Shaping a minibinder against a ComFB family protein

We start with a 92-residue helical minibinder that lays its fourth helix against a late competence development protein of the ComFB family, from Bacillota. All the structures and outcomes that follow are computed, and none is measured.

The target sequence: MPGYQNVMELLVEQMYSSVVSTLDCCACPLCKADIMAYALNQLPPKYVALREGEAYPKLFILQKEYRTRVAAALVHAAAVVRENPRHGPEDYVAPGK

The starting binder: GKSIFELLDEFLARKFGGPLKSSYSPVERILFEFIEEVKIDFERVSEKELEKKIEKFFEENGYFEKYSEDELEFIRDVIVYLIAEFAKELNQ

Predicted structure:
Amino acid sequence: MPGYQNVMELLVEQMYSSVVSTLDCCACPLCKADIMAYALNQLPPKYVALREGEAYPKLFILQKEYRTRVAAALVHAAAVVRENPRHGPEDYVAPGK
Amino acid sequence: GKSIFELLDEFLARKFGGPLKSSYSPVERILFEFIEEVKIDFERVSEKELEKKIEKFFEENGYFEKYSEDELEFIRDVIVYLIAEFAKELNQ
């Protein structure tokens, strides 16, 4: 059975984990989800077909260009989410190292 | 006319959503500081020249003491991307 995946979802997840300390936004699970969802809505989808047992073909070649765009989207999304919190300040989780 | 900073603010809102004049992330604040301190020729953007200017800006403003090497590489890559995309908007 053929599989397929929106690479932007994978890049957003990977990039968020790599840069969380630079986002200056609450790191709780709700804020993380809001940041990632907001960023994804600003990014064009990039579906890639997957062969049986294949991880993610050719990601190294595409990754640099898309990684930088995804990173910029996350950086901006964090600013938006920070200004629109869905919880009180007592629930704030400082981004860790 | 609009200032370069007003145009950058509008560019970020168009490219990535959100309200104008929002509170910026640390990376976006660094972008604004870099453009303010370093005169960029937006008609002739070179990735290699930008990287050199950003590295010098990092050295002169104490960024190597504040961020790890991996974080600075990330910040640099994002700033180069944003300047290149912004320059495309300015030259239309």

On that fourth helix, F74 rests against target V19, T22, A71 and V75, while V78, Y81 and L82 gather around target A72. Nearby, binder E71 hydrogen bonds to target S21, and binder D77 pairs with target K64. The binder's first helix, the following loop and the start of its second helix reach toward target H76, R82 and E83. This is our baseline, and a mutation carries forward only when its design becomes the new baseline.

We begin in the binder's loop with G18→I, replacing a glycine whose backbone hydrogen bonds to target Y38. The design is predicted to bind worse. Isoleucine reaches target A79 and E83, but the binder repositions, and its F16 leaves target A72 and A73. The new packing may not repay that rearrangement.

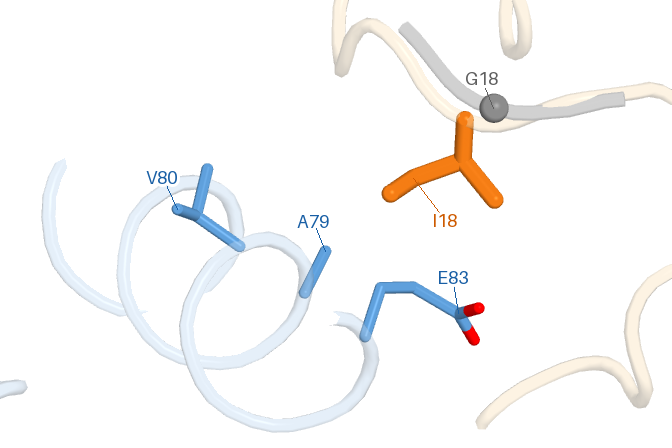
G18→I near target A79, V80 and E83, with the old binder overlaid on the new pose; close-ups show the old side chain in gray, the new in orange and target residues in blue. Dashes in these pictures mark polar contacts in a single prediction; the text follows the consensus of the predictions, so the two can differ.

Next door, G17→W replaces a glycine whose backbone hydrogen bonds to target H76. Predicted affinity falls. Tryptophan lies against H76 and A79, but the hydrogen bond goes, and the binder moves so that its R76 approaches target R67. The lost bond and the neighboring positive charges could both contribute.

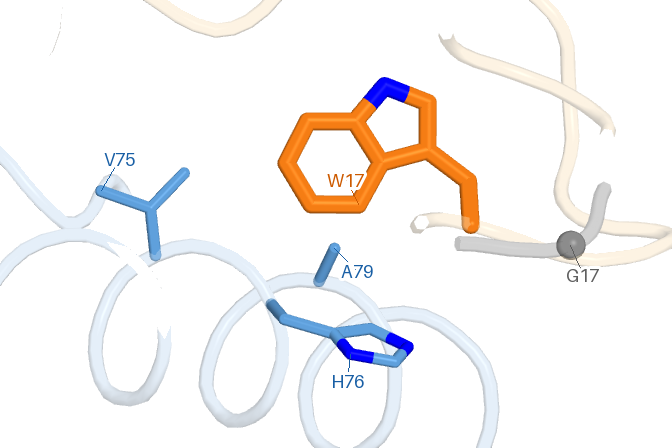
G17→W near target V75, H76 and A79, with the old binder overlaid on the new pose.

On the fourth helix, L82→Y changes a leucine that sits against target A72. The modelled interface improves, and this becomes the baseline. Tyrosine keeps that contact while the binder settles differently: its S25 meets target L23, and its V27 forms a backbone-to-backbone hydrogen bond with target T22. The gain may come from this new seating, although binder F16 again leaves A72 and A73.

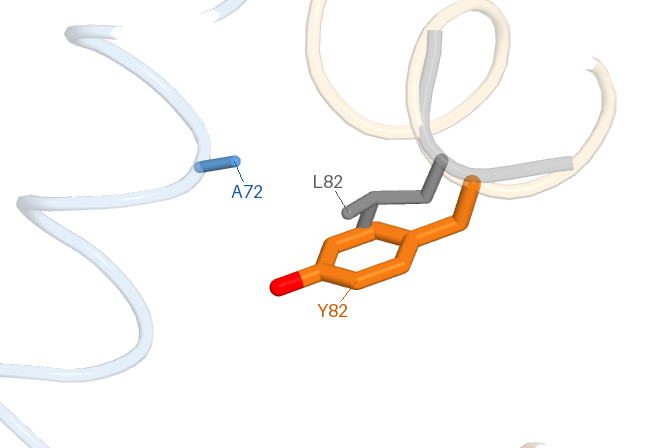
L82→Y beside target A72.

With Y82 in place we return to G18→I, where the glycine now has no consistent partner on the target. The design is predicted to bind far worse. No reliable bound arrangement emerges, so contacts cannot tell us why. Perhaps this version of the loop cannot accommodate a branched side chain.

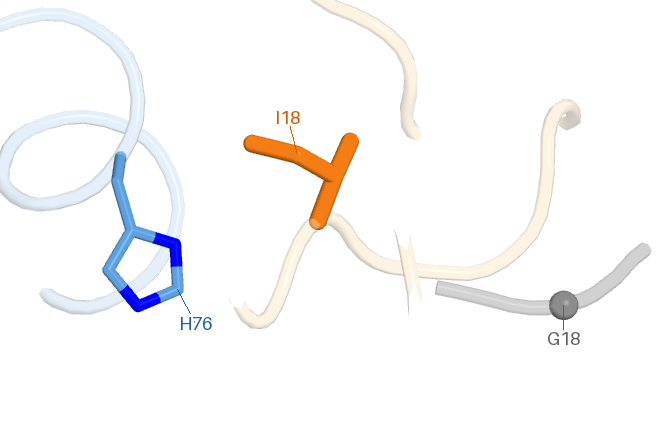
G18→I near target H76, with the variant overlaid on the baseline pose.

Farther along the loop, S23→I replaces a serine that only grazes target R82. The modelled interface deteriorates sharply. The new residue contacts target E83 and hydrogen bonds to R82 through its backbone, but binder S25, P26 and V27 lose contacts with target L23 and T22, including the backbone pairing. That looks like a poor trade.

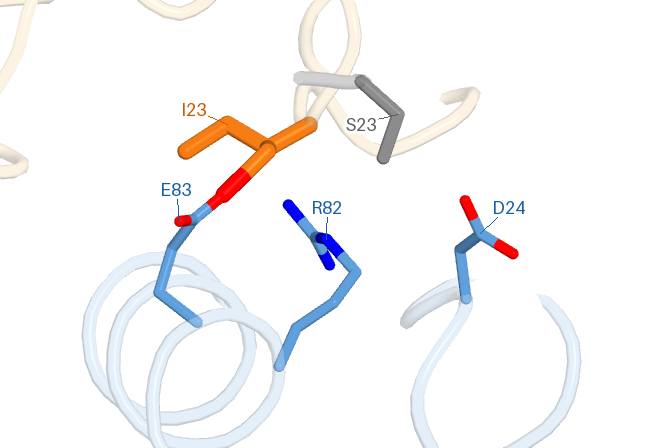
S23→I near target D24, R82 and E83.

S23→Q puts a polar side chain in place of the same serine, at the fringe of target R82. This is predicted to diminish binding. Glutamine finds no lasting partner, and binder V27 and V78 both slip off target V75. With two larger residues faring worse, the loop seems to prefer something small here.

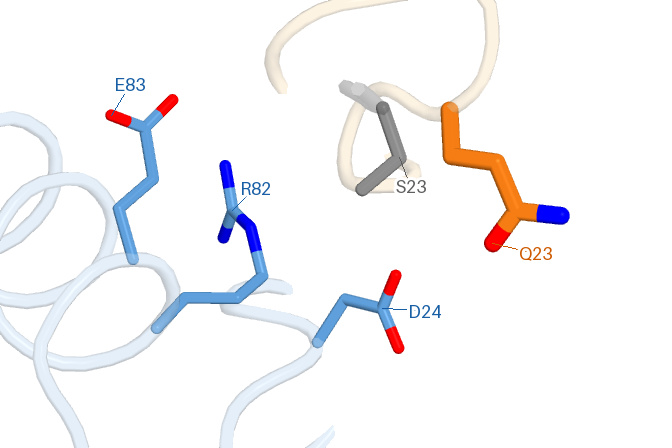
S23→Q near target D24, R82 and E83.

Back on the fourth helix, E71→Q neutralizes a glutamate that touches target V19 and T22 and hydrogen bonds to S21. Predicted affinity is essentially unchanged, so the baseline stays. Glutamine retains the S21 bond and the T22 contact, suggesting that the charge itself is dispensable.

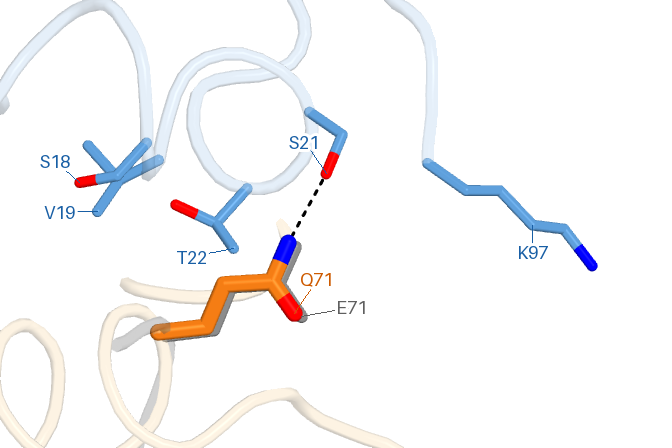
E71→Q among target S18, V19, S21 and T22.

On the first helix, K15→E reverses the charge of a lysine that just brushes target H76. The modelled interface holds level, and we keep lysine. The new residue hydrogen bonds to H76 through its backbone, which asks little of the side chain and may explain the indifference to charge.

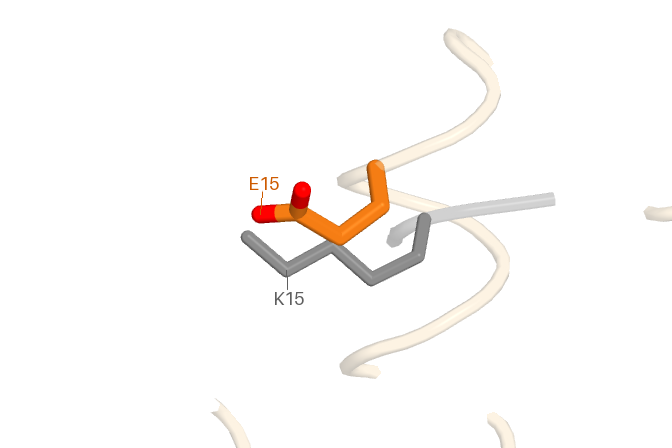
K15→E, with no target residue close enough to be drawn.

Now we combine F16→L and G18→I. In the baseline, the phenylalanine makes only glancing contact with target V75, and the glycine has no regular partner. Together they are predicted to boost binding, and both carry forward. L16 nestles against target V75, H76 and A79, and I18 against A79 and E83. Binder Y82 gains a hydrogen bond to the backbone of target A72, and binder D70 gains one to target S18.

Recall that I18 alone fared badly on this very baseline. The smaller leucine may give it room, but without a design carrying L16 alone, we cannot divide the credit.

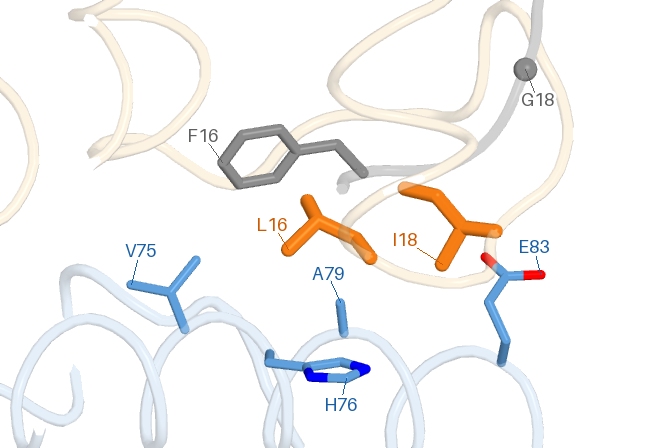
F16→L and G18→I beside target V75, H76, A79 and E83.

Another pair, E71→M and Y81→N, changes the glutamate bonded to target S21 and the tyrosine lying over target T68 and A72. Predicted affinity falls steeply, and the binder has no dependable placement. Methionine cannot reproduce the polar bond, and asparagine offers much less surface than tyrosine. Either or both could be responsible.

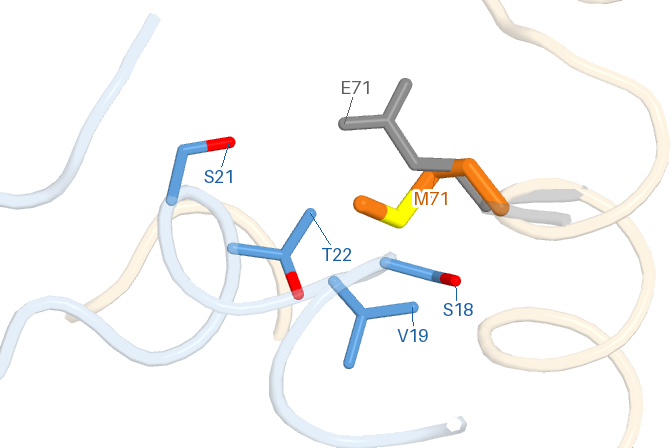
E71→M near target S18, V19, S21 and T22, with the variant overlaid on the baseline pose.

D77→L removes a fourth-helix aspartate that now touches target T68 and forms a salt bridge with target R67. This design is predicted to bind better and becomes the baseline. Leucine fits among target K64, R67, T68 and A71. Lysine and arginine have long hydrocarbon stems beneath their charged tips, and covering that surface is plausibly worth more than an exposed salt bridge.

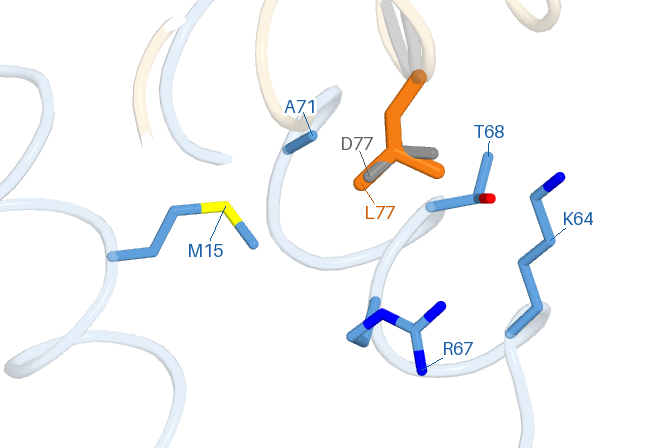
D77→L among target M15, K64, R67, T68 and A71.

We then pair K21→E, at a loop lysine with no persistent target contact, with E71→Q, at the glutamate that meets target V19, S21 and T22. The modelled interface is about as good as before, and neither mutation is kept. Binder E21 remains unengaged, while Q71 preserves the bond to target S21, as it did earlier.

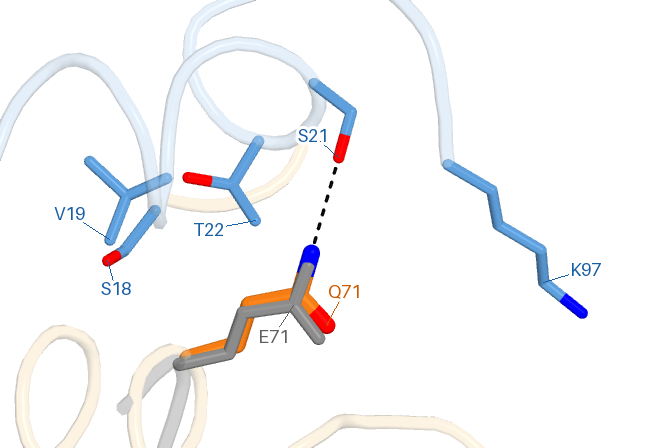
E71→Q in the double mutant, near target S18, V19, S21 and T22.

Y24→H changes a loop tyrosine that no longer holds onto the target. It is predicted to leave binding much the same, so tyrosine stays. Histidine only skims target D24 and R82, and binder E28 loses touch with target V75. This position appears peripheral.

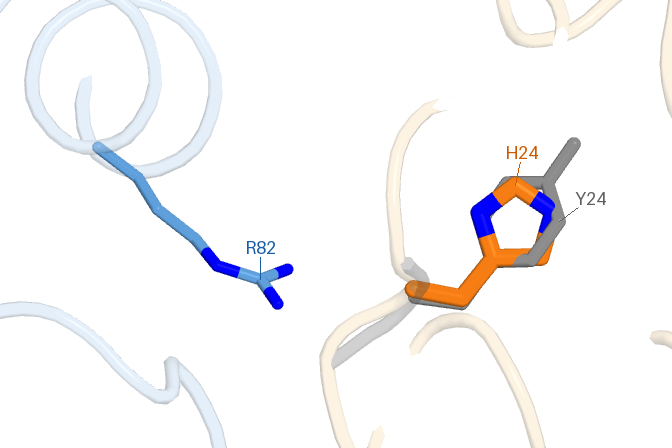
Y24→H near target R82.

On the binder's third helix, E47→Q alters a glutamate that forms a salt bridge with target K64. Predicted affinity hardly moves, and the baseline stands. Glutamine keeps only a faint contact with the lysine. Binder E51 also pairs with K64, which may cushion the loss.

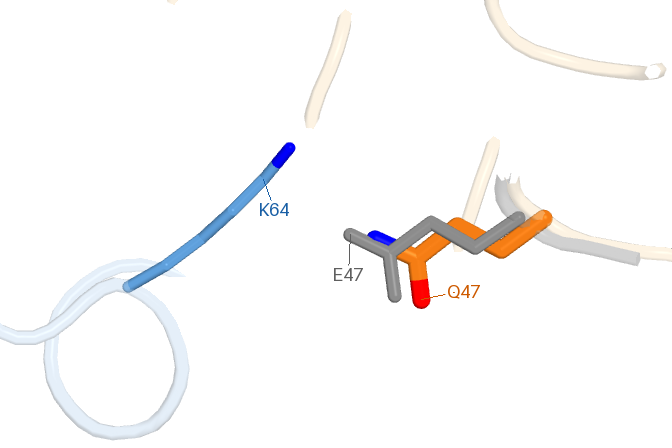
E47→Q near target K64.

L77→F enlarges the leucine seated among target K64, R67, T68 and A71. The mutation is predicted to diminish binding greatly. The ring reaches target M15 but gives up K64, and binder E47 and E51 both lose their salt bridges to that lysine. A rigid aromatic group probably disturbs the fit around it.

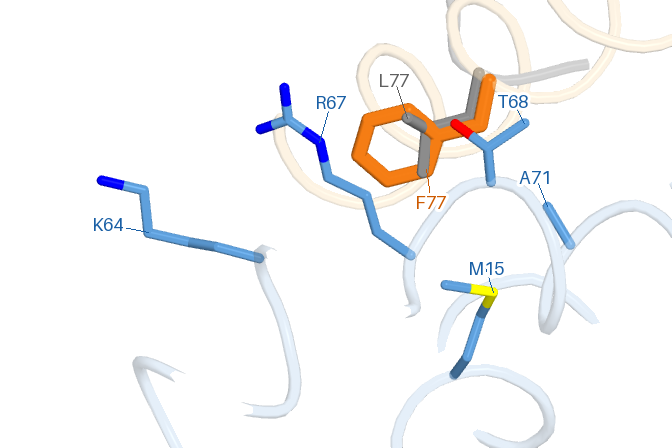
L77→F among target M15, K64, R67, T68 and A71.

L77→I instead moves the branch point of that same leucine, within the same group of target residues. The design is predicted to bind about equally well, and leucine remains. Isoleucine keeps only T68 and A71, and binder Y82 loses its bond to the target A72 backbone. The contacts do not explain the tie, but the site seems to accept an aliphatic residue of this size.

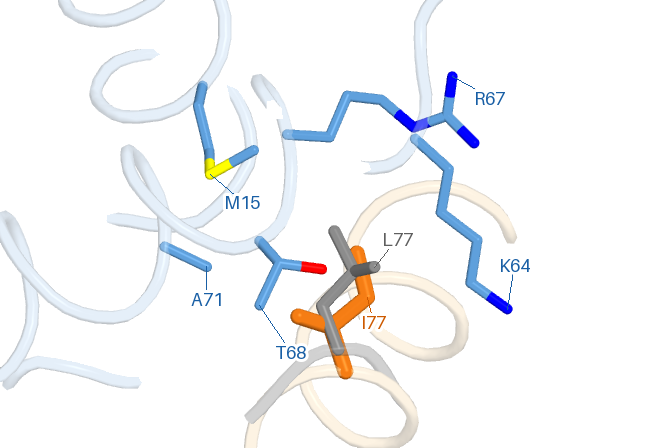
L77→I among target M15, K64, R67, T68 and A71.

E51→S shortens the other third-helix glutamate paired with target K64. The modelled interface neither improves nor deteriorates appreciably, and we keep glutamate. Serine makes no sustained contact, so this bridge also looks expendable while its neighbor remains.

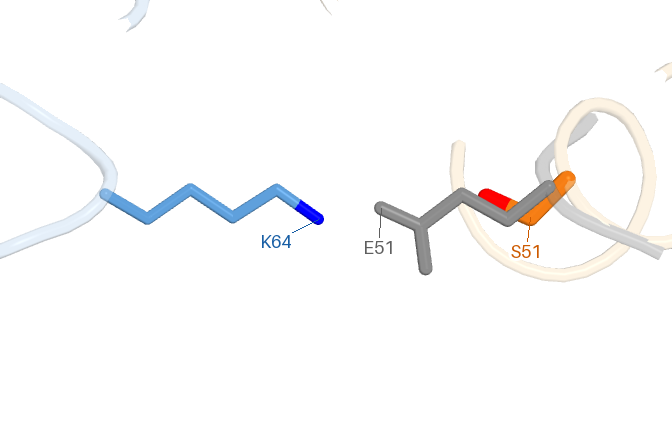
E51→S near target K64.

The best design overall therefore carries F16→L, G18→I, D77→L and L82→Y. It has a confidently modelled interface and is predicted to bind far better than the starting design.

Its sequence: GKSIFELLDEFLARKLGIPLKSSYSPVERILFEFIEEVKIDFERVSEKELEKKIEKFFEENGYFEKYSEDELEFIRLVIVYYIAEFAKELNQ

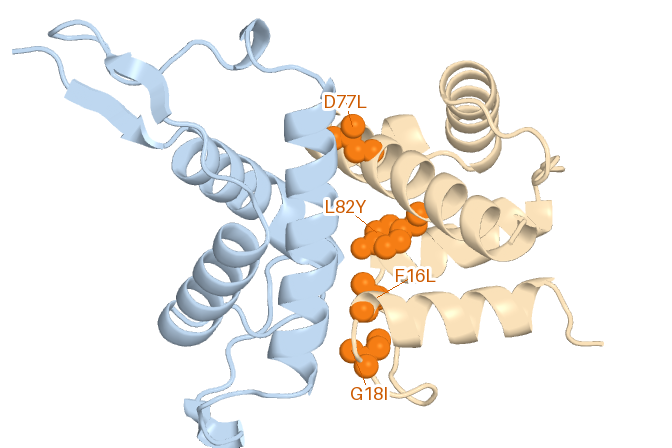
The final complex, with the target in pale blue, the binder in pale orange and side chains that differ from the start as orange spheres.

So what does this target want? The predictions favor hydrophobic coverage of its helical face from K64 to A79. The binder's fourth helix supplies most of it: F74 against target M15, V19, L23, A71 and V75, V78 against V75, and Y81 over T68 and A72, though none of these three was changed alone. Binder position 77 favors leucine or isoleucine, and position 82 favors tyrosine, which can both pack and hydrogen bond at target A72. Binder L16 and I18, taken together, extend the coverage toward target A79 and E83.

Around that core, the predictions favor keeping binder V27 paired with the backbone of target T22, a small serine at binder position 23, and glutamate or glutamine at 71 to meet target S21. Either salt bridge to target K64 can be spared on its own. They argue against phenylalanine at binder position 77, larger residues at 23, tryptophan at 17, isoleucine at 18 while F16 remains, and giving up the polar group at 71 together with the ring at 81.